Mutating a nanobody against an AlpA family transcriptional regulator

The target is an AlpA family transcriptional regulator from Rhodanobacteraceae, or possibly one domain of it: MQSAPARQPLQWLRLPDLITRRRRSRSATYRDIEDGLFPPPVRLGANSSVWPEFEVDAIDRARLAGASDDDIRALVAQQVQNRKAAA

The starting nanobody, numbered sequentially along its chain, is: QVQLQESGGGLVQAGGSLRLSCTASGRSIRYDDIGWFRQAPGKEREFVATVSWFFGDTDYADSVKGRFTISRDNAKNTVYLQMNSLKPEDTAVYYCAADPGDSDSPIPEYDYWGQGTQVTVSS

In silico complex, binder last:
């Protein structure tokens, strides 16, 4: 189940935060997004791209649990769909 | 291995415009962040503008904001710098540089540089 923390504000991550936290390079992150293995950013405005921390956490937890690439693609697709429902 | 070649420099009167091009060969710069830098005689090289690959996010030095526009054409493996309302202070050799983004450092690392193109703005 994918959810945001019910009683806490959203925490946003920027690309430098992701590189540091995930230990994956910028180019690897872009490839992951194109391959469906990482969610695209949310645009908060011109030149402002961020990721919800709970989505990143969910992917990390799935990987820790041994999720395959296909499992991750399904998770990412659900994350993107959930963003549309929240609108 | 990427080779970068700048073009479009020249002499222009103050208030004029130039468009610089930076064309890459040897590999695609699809995932690279591309920057323009400039160096005037006797001064340190300074940042001018960058464009990121994925979303086209841009950033500019304060001294050029509103006058310069960076853009990219991945099909041509080329990045442009449109320079409007040019001032004598913009006179410099302009370099493009590529950050392939293949390390886990969050800090830009421009490892590849072109040879530069001269821009001269007369008053």
């Amino acid at each position: 189940m994918q959810s945001a923390p019910a009683r806490q504000p959203l925490q946003w991550l920027r690309l430098p935060d992701l590189i540091t936290r995930r230990r994956r390079s910028r180019s690897a992150t872009y490839r992951d997004i194109e391959d469906g293995l990482f969610p695209p950013p949310v645009r908060l405005g011109a030149n402002s791209s961020v990721w919800p921390e709970f989505e990143v956490d969910a992917i990390d937890r799935a990987r820790l649990a041994g999720a395959s690439d296909d499992d991750i693609r399904a998770l990412v697709a659900q994350q993107v769909q959930n963003r549309k429902a929240a609108a | 291995q990427v080779q970068l070649q700048e073009s479009g420099g020249g002499l222009v009167q103050a208030g004029g415009s130039l468009r610089l091009s930076c064309t890459a060969s040897g590999r695609s710069i699809r995932y690279d962040d591309i920057g323009w830098f400039r160096q005037a005689p006797g001064k340190e090289r300074e940042f001018v503008a960058t464009v990121s690959w994925f979303f086209g996010d841009t950033d500019y030095a304060d001294s050029v904001k509103g006058r310069f526009t960076i853009s990219r054409d991945n099909a041509k493996n080329t990045v442009y710098l449109q320079m409007n309302s040019l001032k004598p202070e913009d006179t410099a050799v302009y370099y493009c540089a590529a950050d392939p983004g293949d390390s886990d450092s969050p800090i830009p690392e421009y490892d590849y540089w072109g040879q530069g193109t001269q821009v001269t703005v007369s008053s």

All structures and effects on binding described here are computed rather than measured, and they may be mistaken.

What does D57Q do to the starting nanobody, which serves as the first reference? Asp57 lies in the binder's CDR2 and has no contacts that can be trusted, since the reference has no reliable placement on the target. The mutant underperforms in silico. Swapping the acid for a longer, neutral amide leaves the placement uncertain, so no contact explains the drop.

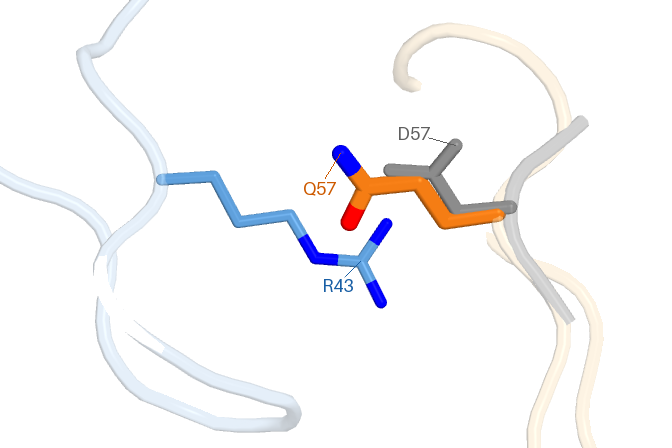
D57Q near target Arg43, with the old binder laid onto the new pose and, as in every close-up, the old side chain gray, the new one orange and target residues blue. Only one of the repeated predictions is pictured each time, with dashes for its possible hydrogen bonds; the discussion ignores those that don't recur across predictions.

How does D102I fare, replacing a charge in the binder's CDR3 with a branched hydrocarbon? Asp102 likewise has no established partner. The mutation is predicted to be deleterious. The binder still docks uncertainly, and the added hydrophobic surface cannot be assigned to any part of the target.

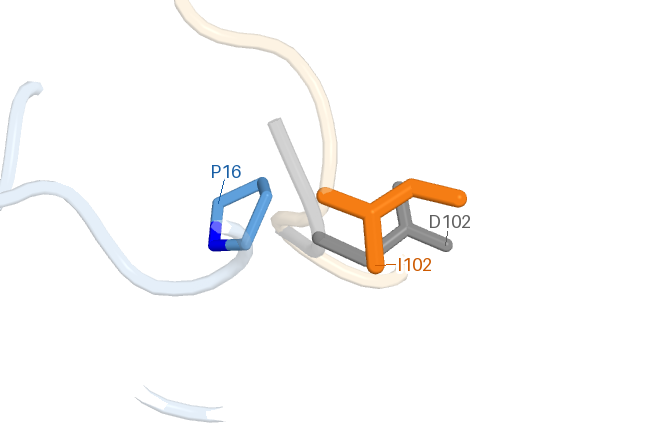
D102I near target Pro16, with the old binder laid onto the new pose.

What about P100T, in the same loop? The binder's Pro100 has no known contacts, though its ring restricts the backbone. This mutant scores below the reference. Threonine may loosen CDR3, but with neither complex dependably modelled, that is only a guess.

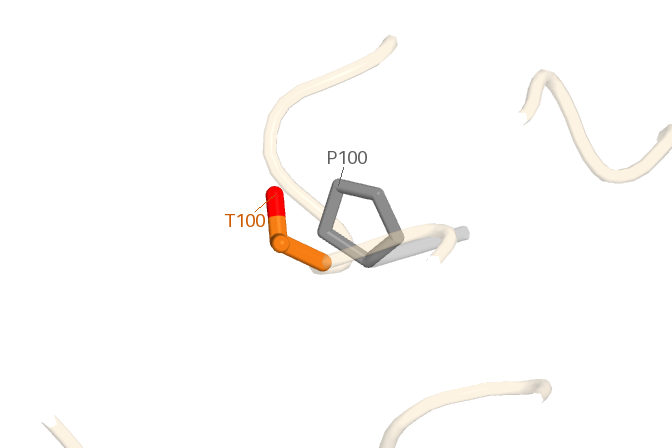
P100T, with the old binder laid onto the new pose and no target residue close enough to draw.

What happens when G101N gives the next CDR3 position a small polar side chain? No partner can be named for Gly101 in the reference. The mutant underperforms in silico. Asparagine can both donate and accept hydrogen bonds, yet no convincing binding mode emerges.

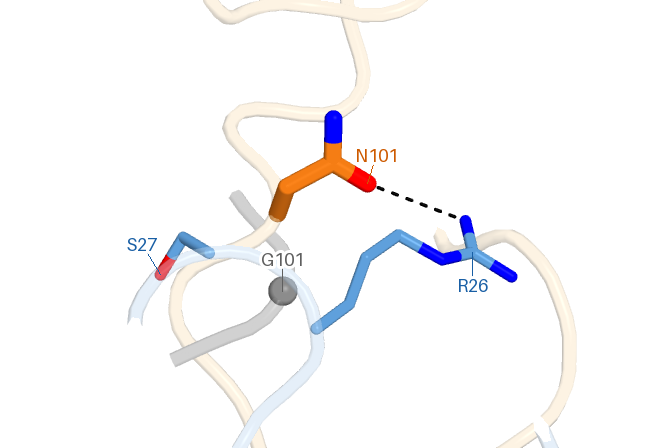
G101N with target Arg26 and Ser27.

And if the same glycine, still without defined contacts, becomes hydrophobic through G101V? The result scores below the reference, and its orientation remains unresolved. Since a polar and a nonpolar replacement both lose ground, the loop may need glycine's small size or backbone freedom.

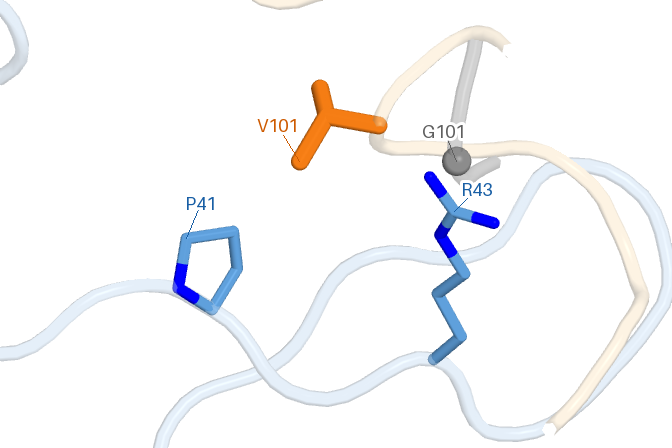
G101V near target Pro41 and Arg43, with the old binder laid onto the new pose.

What follows from D33M, which puts a flexible, uncharged side chain in the binder's CDR1? Asp33 has no trustworthy contacts to give up. The mutant outperforms the reference in silico by a wide margin and takes its place. The complex now has a well-defined pose, with Met33 lying against Arg26 in a target helix. An acid might seem the natural partner for arginine, but arginine also has a hydrocarbon stem and a flat face, which methionine can plausibly cover without the cost of burying a charge.

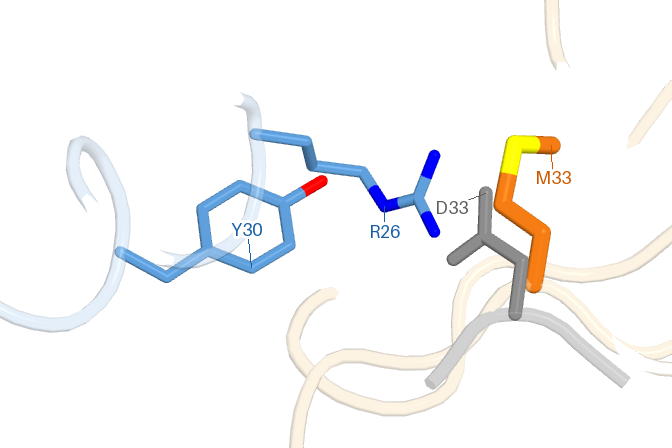
D33M with target Arg26 and Tyr30.

How does a larger side chain do there, in M33W? The binder's Met33 rests against target Arg26. The mutation is predicted to be deleterious, so methionine stays. Trp33 keeps the Arg26 contact and adds a hydrogen bond to target Tyr30, but the binder's Asp57 loses its packing against target Ser48 and its hydrogen bond to the Ser49 backbone. The rigid ring probably nudges the binder, gaining locally at the expense of CDR2.

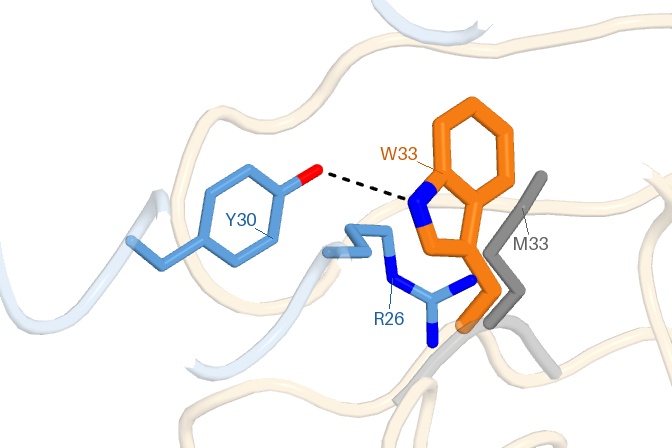
M33W with target Arg26 and Tyr30.

What is the effect of shortening the binder's Asp57 with D57S? In this reference the aspartate forms a salt bridge with target Arg43, sits against Asn47, Ser48 and Ser49, and hydrogen bonds to both the backbone and the side chain of Ser49. The mutant scores below the reference. Ser57 only grazes target Ala46, and the binder's Ser52 loses its hydrogen bond to target Tyr30. In this setting serine seems unable to replace the carboxylate's hold on the target's strands.

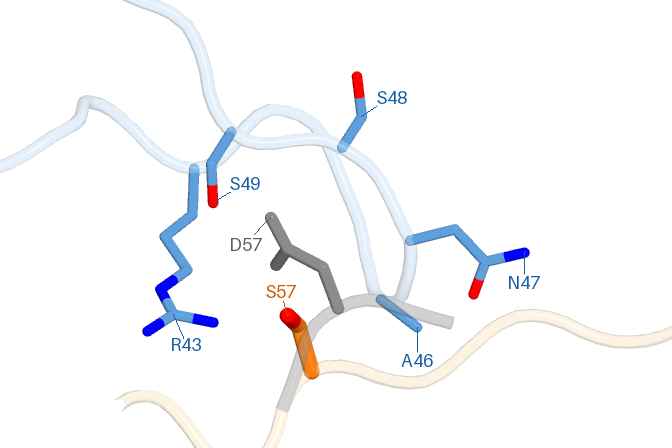
D57S with target Arg43, Ala46, Asn47, Ser48 and Ser49.

Does Y31H, a change of ring in CDR1, alter the prediction? The binder's Tyr31 lies along the target helix against Ser27, Tyr30, Arg31 and Glu34, hydrogen bonding to Glu34 and, through a backbone hydrogen bond, to Arg26. The mutation is predicted to be neutral, and tyrosine is retained. His31 keeps the Arg26 bond and the packing on Ser27 and Tyr30 but no longer engages Arg31 or Glu34. Those contacts appear dispensable when a smaller polar ring fills the site.

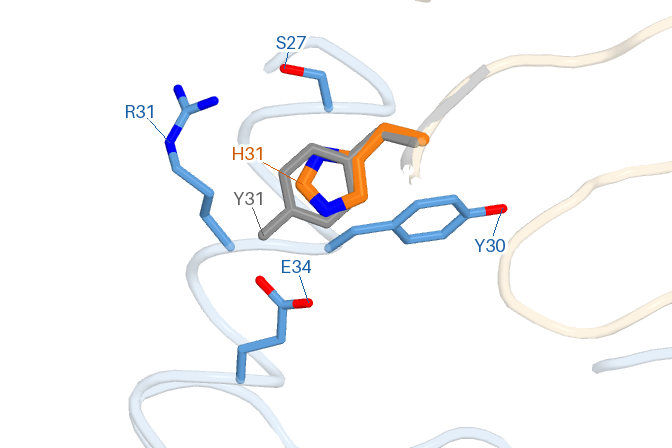
Y31H with target Ser27, Tyr30, Arg31 and Glu34.

Where does D57V leave the design? The binder's Asp57 again starts out paired with target Arg43, hydrogen bonded to Ser49 and nestled against Asn47 through Ser49. This mutant underperforms badly in silico. The binder shifts on the target, and Val57 touches only Asn47. Valine is close to aspartate in size but has no polar side-chain atoms, and its branched shape probably fits poorly among these polar groups.

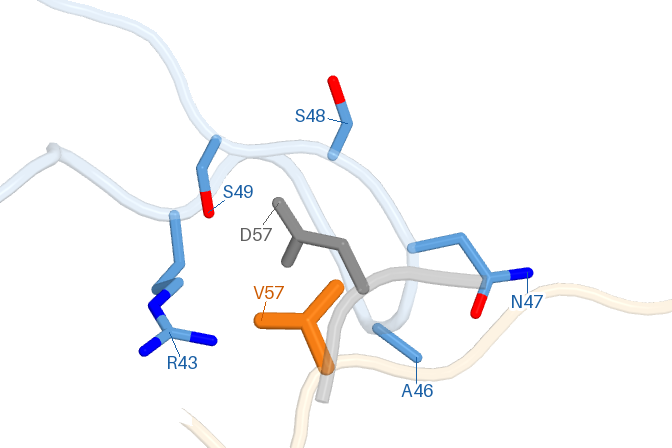
D57V with target Arg43, Ala46, Asn47, Ser48 and Ser49.

What comes of adding a methyl group in CDR3 with S103T? The binder's Ser103 just brushes target Ser25 and Arg26. The mutant scores level with the reference and is not kept. Thr103 makes the same faint contact, suggesting that the extra methyl has little to press against.

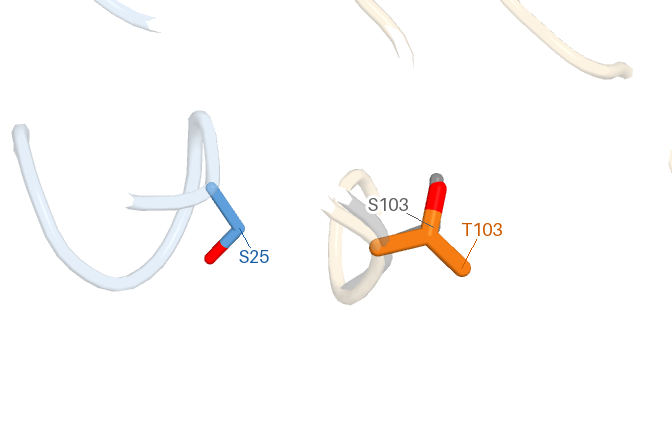
S103T with target Ser25.

How does Y31K compare, with a positive charge in place of the ring? The binder's Tyr31 covers target Ser27, Tyr30, Arg31 and Glu34 and makes hydrogen bonds with Arg26 and Glu34. The mutation is predicted to be strongly deleterious. The complex no longer has a reliable pose. Lysine could in principle pair with Glu34, but it lacks the flat face of tyrosine or histidine and would bring its charge near the target's Arg31.

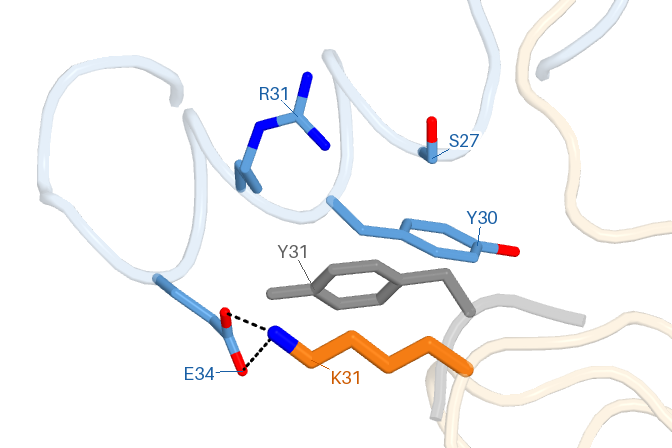
Y31K with target Ser27, Tyr30, Arg31 and Glu34.

What does an acid do at CDR2 position 52, in S52D? The binder's Ser52 hydrogen bonds to target Tyr30. The mutant scores above the reference and becomes the new one, carrying D33M/S52D. Asp52 preserves the hydrogen bond and also packs against the tyrosine. A carboxylate is a good acceptor for a phenolic hydroxyl, and its slightly longer reach likely makes for a snugger fit.

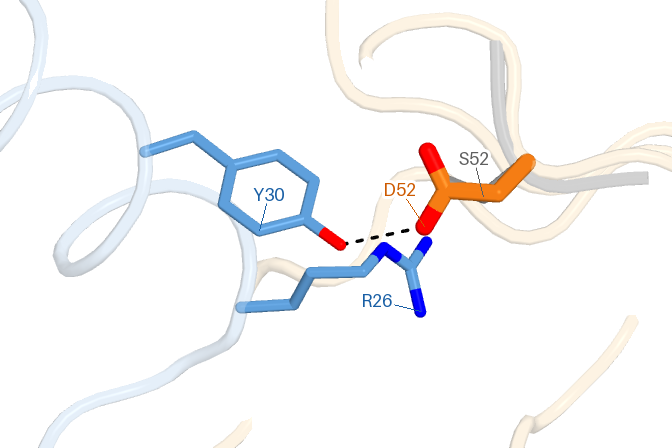
S52D with target Arg26 and Tyr30.

What about the same exchange in CDR3, S103D? The binder's Ser103 remains at the fringe of target Ser25 and Arg26. The mutation is predicted to be neutral, leaving the reference unchanged. Asp103 stays in marginal contact and forms no salt bridge with Arg26. The position is probably too peripheral for a nearby opposite charge to matter.

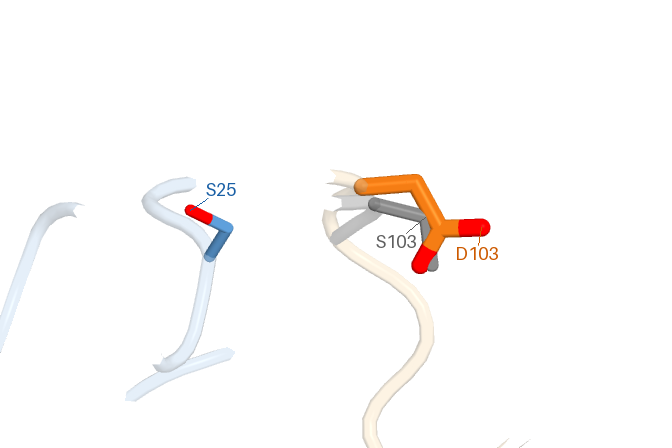
S103D with target Ser25.

How much does Y31F, which removes only a hydroxyl, change things? The binder's Tyr31 still spans target Ser27, Tyr30, Arg31 and Glu34, with its backbone hydrogen bond to Arg26 and its bond to Glu34. The mutant scores far below the reference. Its placement on the target becomes uncertain. Loss of the Glu34 bond cannot be the whole explanation, because histidine does without it in the previous reference. The site may want a ring that carries a polar group, though the contacts do not account for so large a drop.

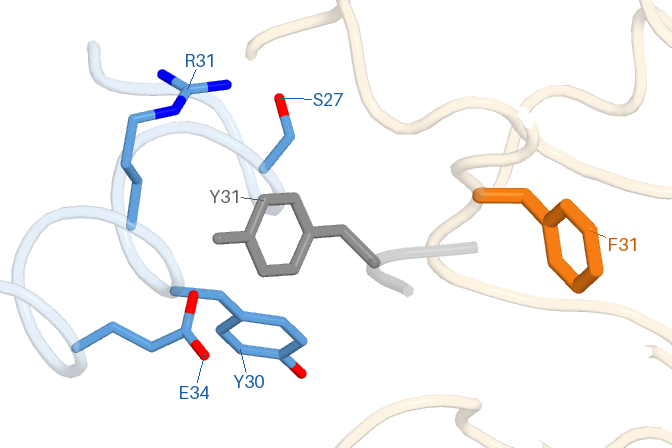
Y31F with target Ser27, Tyr30, Arg31 and Glu34, the mutant laid onto the earlier design's pose.

What does D57S do now that the binder has Asp52? Here its Asp57 makes the salt bridge to target Arg43, touches Asn47 and hydrogen bonds to Ser49. The mutant performs on a par with the reference in silico, and aspartate stays. Ser57 keeps only the Asn47 contact, while the binder's Phe55 loses its packing on target Ile33 and its backbone hydrogen bond to Arg43. The contacts do not explain why these losses cost so little. Perhaps Asp52 steadies CDR2 enough to compensate, which would make the value of Asp57 depend on its neighbors.

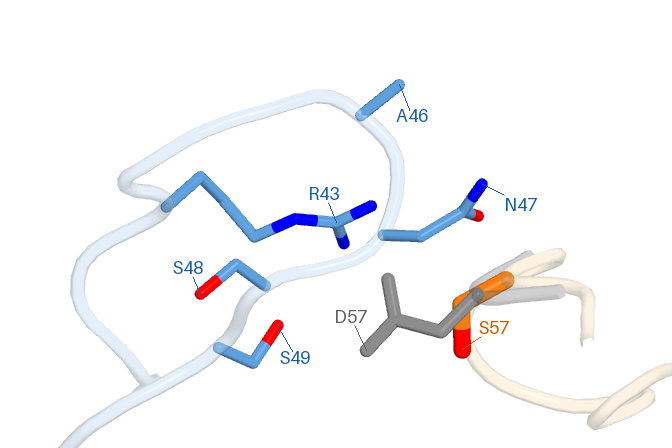
D57S in the binder carrying Asp52, with target Arg43, Ala46, Asn47, Ser48 and Ser49.

What results from trading a CDR2 aromatic for an aliphatic side chain in F55L? The binder's Phe55 contacts target Tyr30, Ile33 and Pro41 and makes a backbone hydrogen bond to Arg43. The mutation is predicted to be beneficial, and D33M/S52D/F55L becomes the reference. Leu55 retains Tyr30, Pro41 and the Arg43 bond and now reaches Ser49 and Trp51, while the binder's Phe54 takes over the contact with Ile33. The more compact leucine seems to settle better into this largely hydrophobic patch, leaving room for its neighbor.

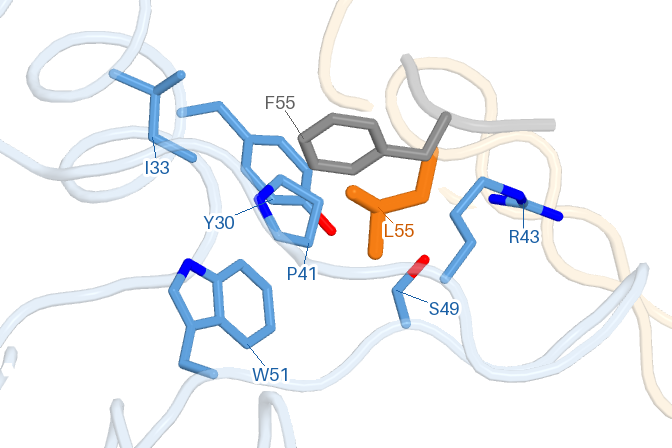
F55L with target Tyr30, Ile33, Pro41, Arg43, Ser49 and Trp51.

How does S103T behave in this background? The binder's Ser103 still only skims target Ser25 and Arg26. The mutant scores about the same as the reference, so serine remains. Threonine's contact is just as slight, again consistent with a position at the rim of the interface.

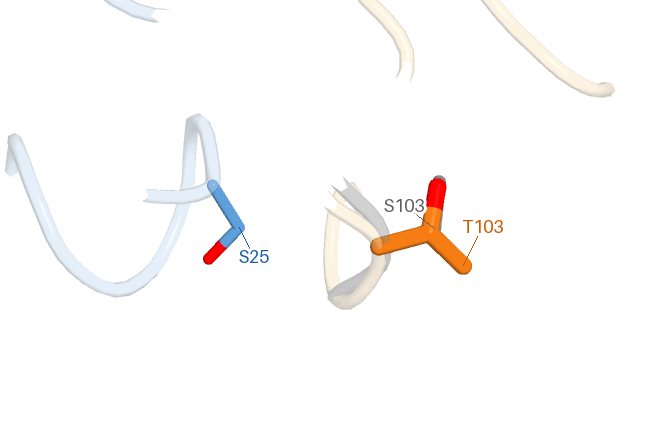
S103T in the binder carrying Leu55, with target Ser25.

The best design overall is D33M/S52D/F55L, which far outperforms the starting nanobody in silico and has a confidently predicted interface. Its sequence is: QVQLQESGGGLVQAGGSLRLSCTASGRSIRYDMIGWFRQAPGKEREFVATVDWFLGDTDYADSVKGRFTISRDNAKNTVYLQMNSLKPEDTAVYYCAADPGDSDSPIPEYDYWGQGTQVTVSS

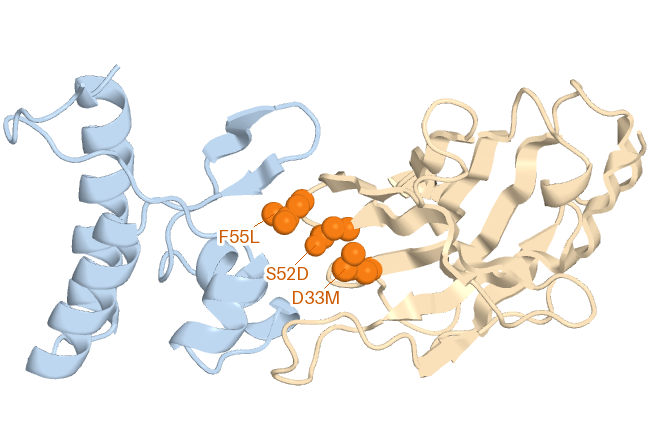
The whole final complex, with the target pale blue, the binder pale orange and the side chains that differ from the start shown as orange spheres.

The predictions favor a binder that grips the target helix around Arg26 and Tyr30 while also reaching the strands around Arg43 and Ser49. Target Arg26 is best met by a flexible, uncharged methionine at binder position 33, together with a salt bridge from the binder's Asp99. Target Tyr30 favors an aspartate at binder position 52, with Tyr31, Phe54 and Leu55 packed around it. Binder position 31 appears to need a polar ring, tyrosine or histidine, and position 55 does better with leucine than phenylalanine against target Pro41 and Trp51. Aspartate is the safest choice at binder position 57, facing target Arg43 and Ser49, although serine is tolerated alongside Asp52.

Further modelled support comes from the binder's Arg30 pairing with target Glu34, Thr58 hydrogen bonding to target Asn47, Pro106 resting on target Pro16, and the Gly101 backbone bonding to target Ser25 through Ser27. In the binder, the predictions argue against aspartate or tryptophan at 33, lysine or phenylalanine at 31, and valine at 57. They also disfavor D57Q and the replacements tried at 100 through 102, though only in the starting design with its uncertain pose. Binder position 103 accepts serine, threonine or aspartate with little predicted effect.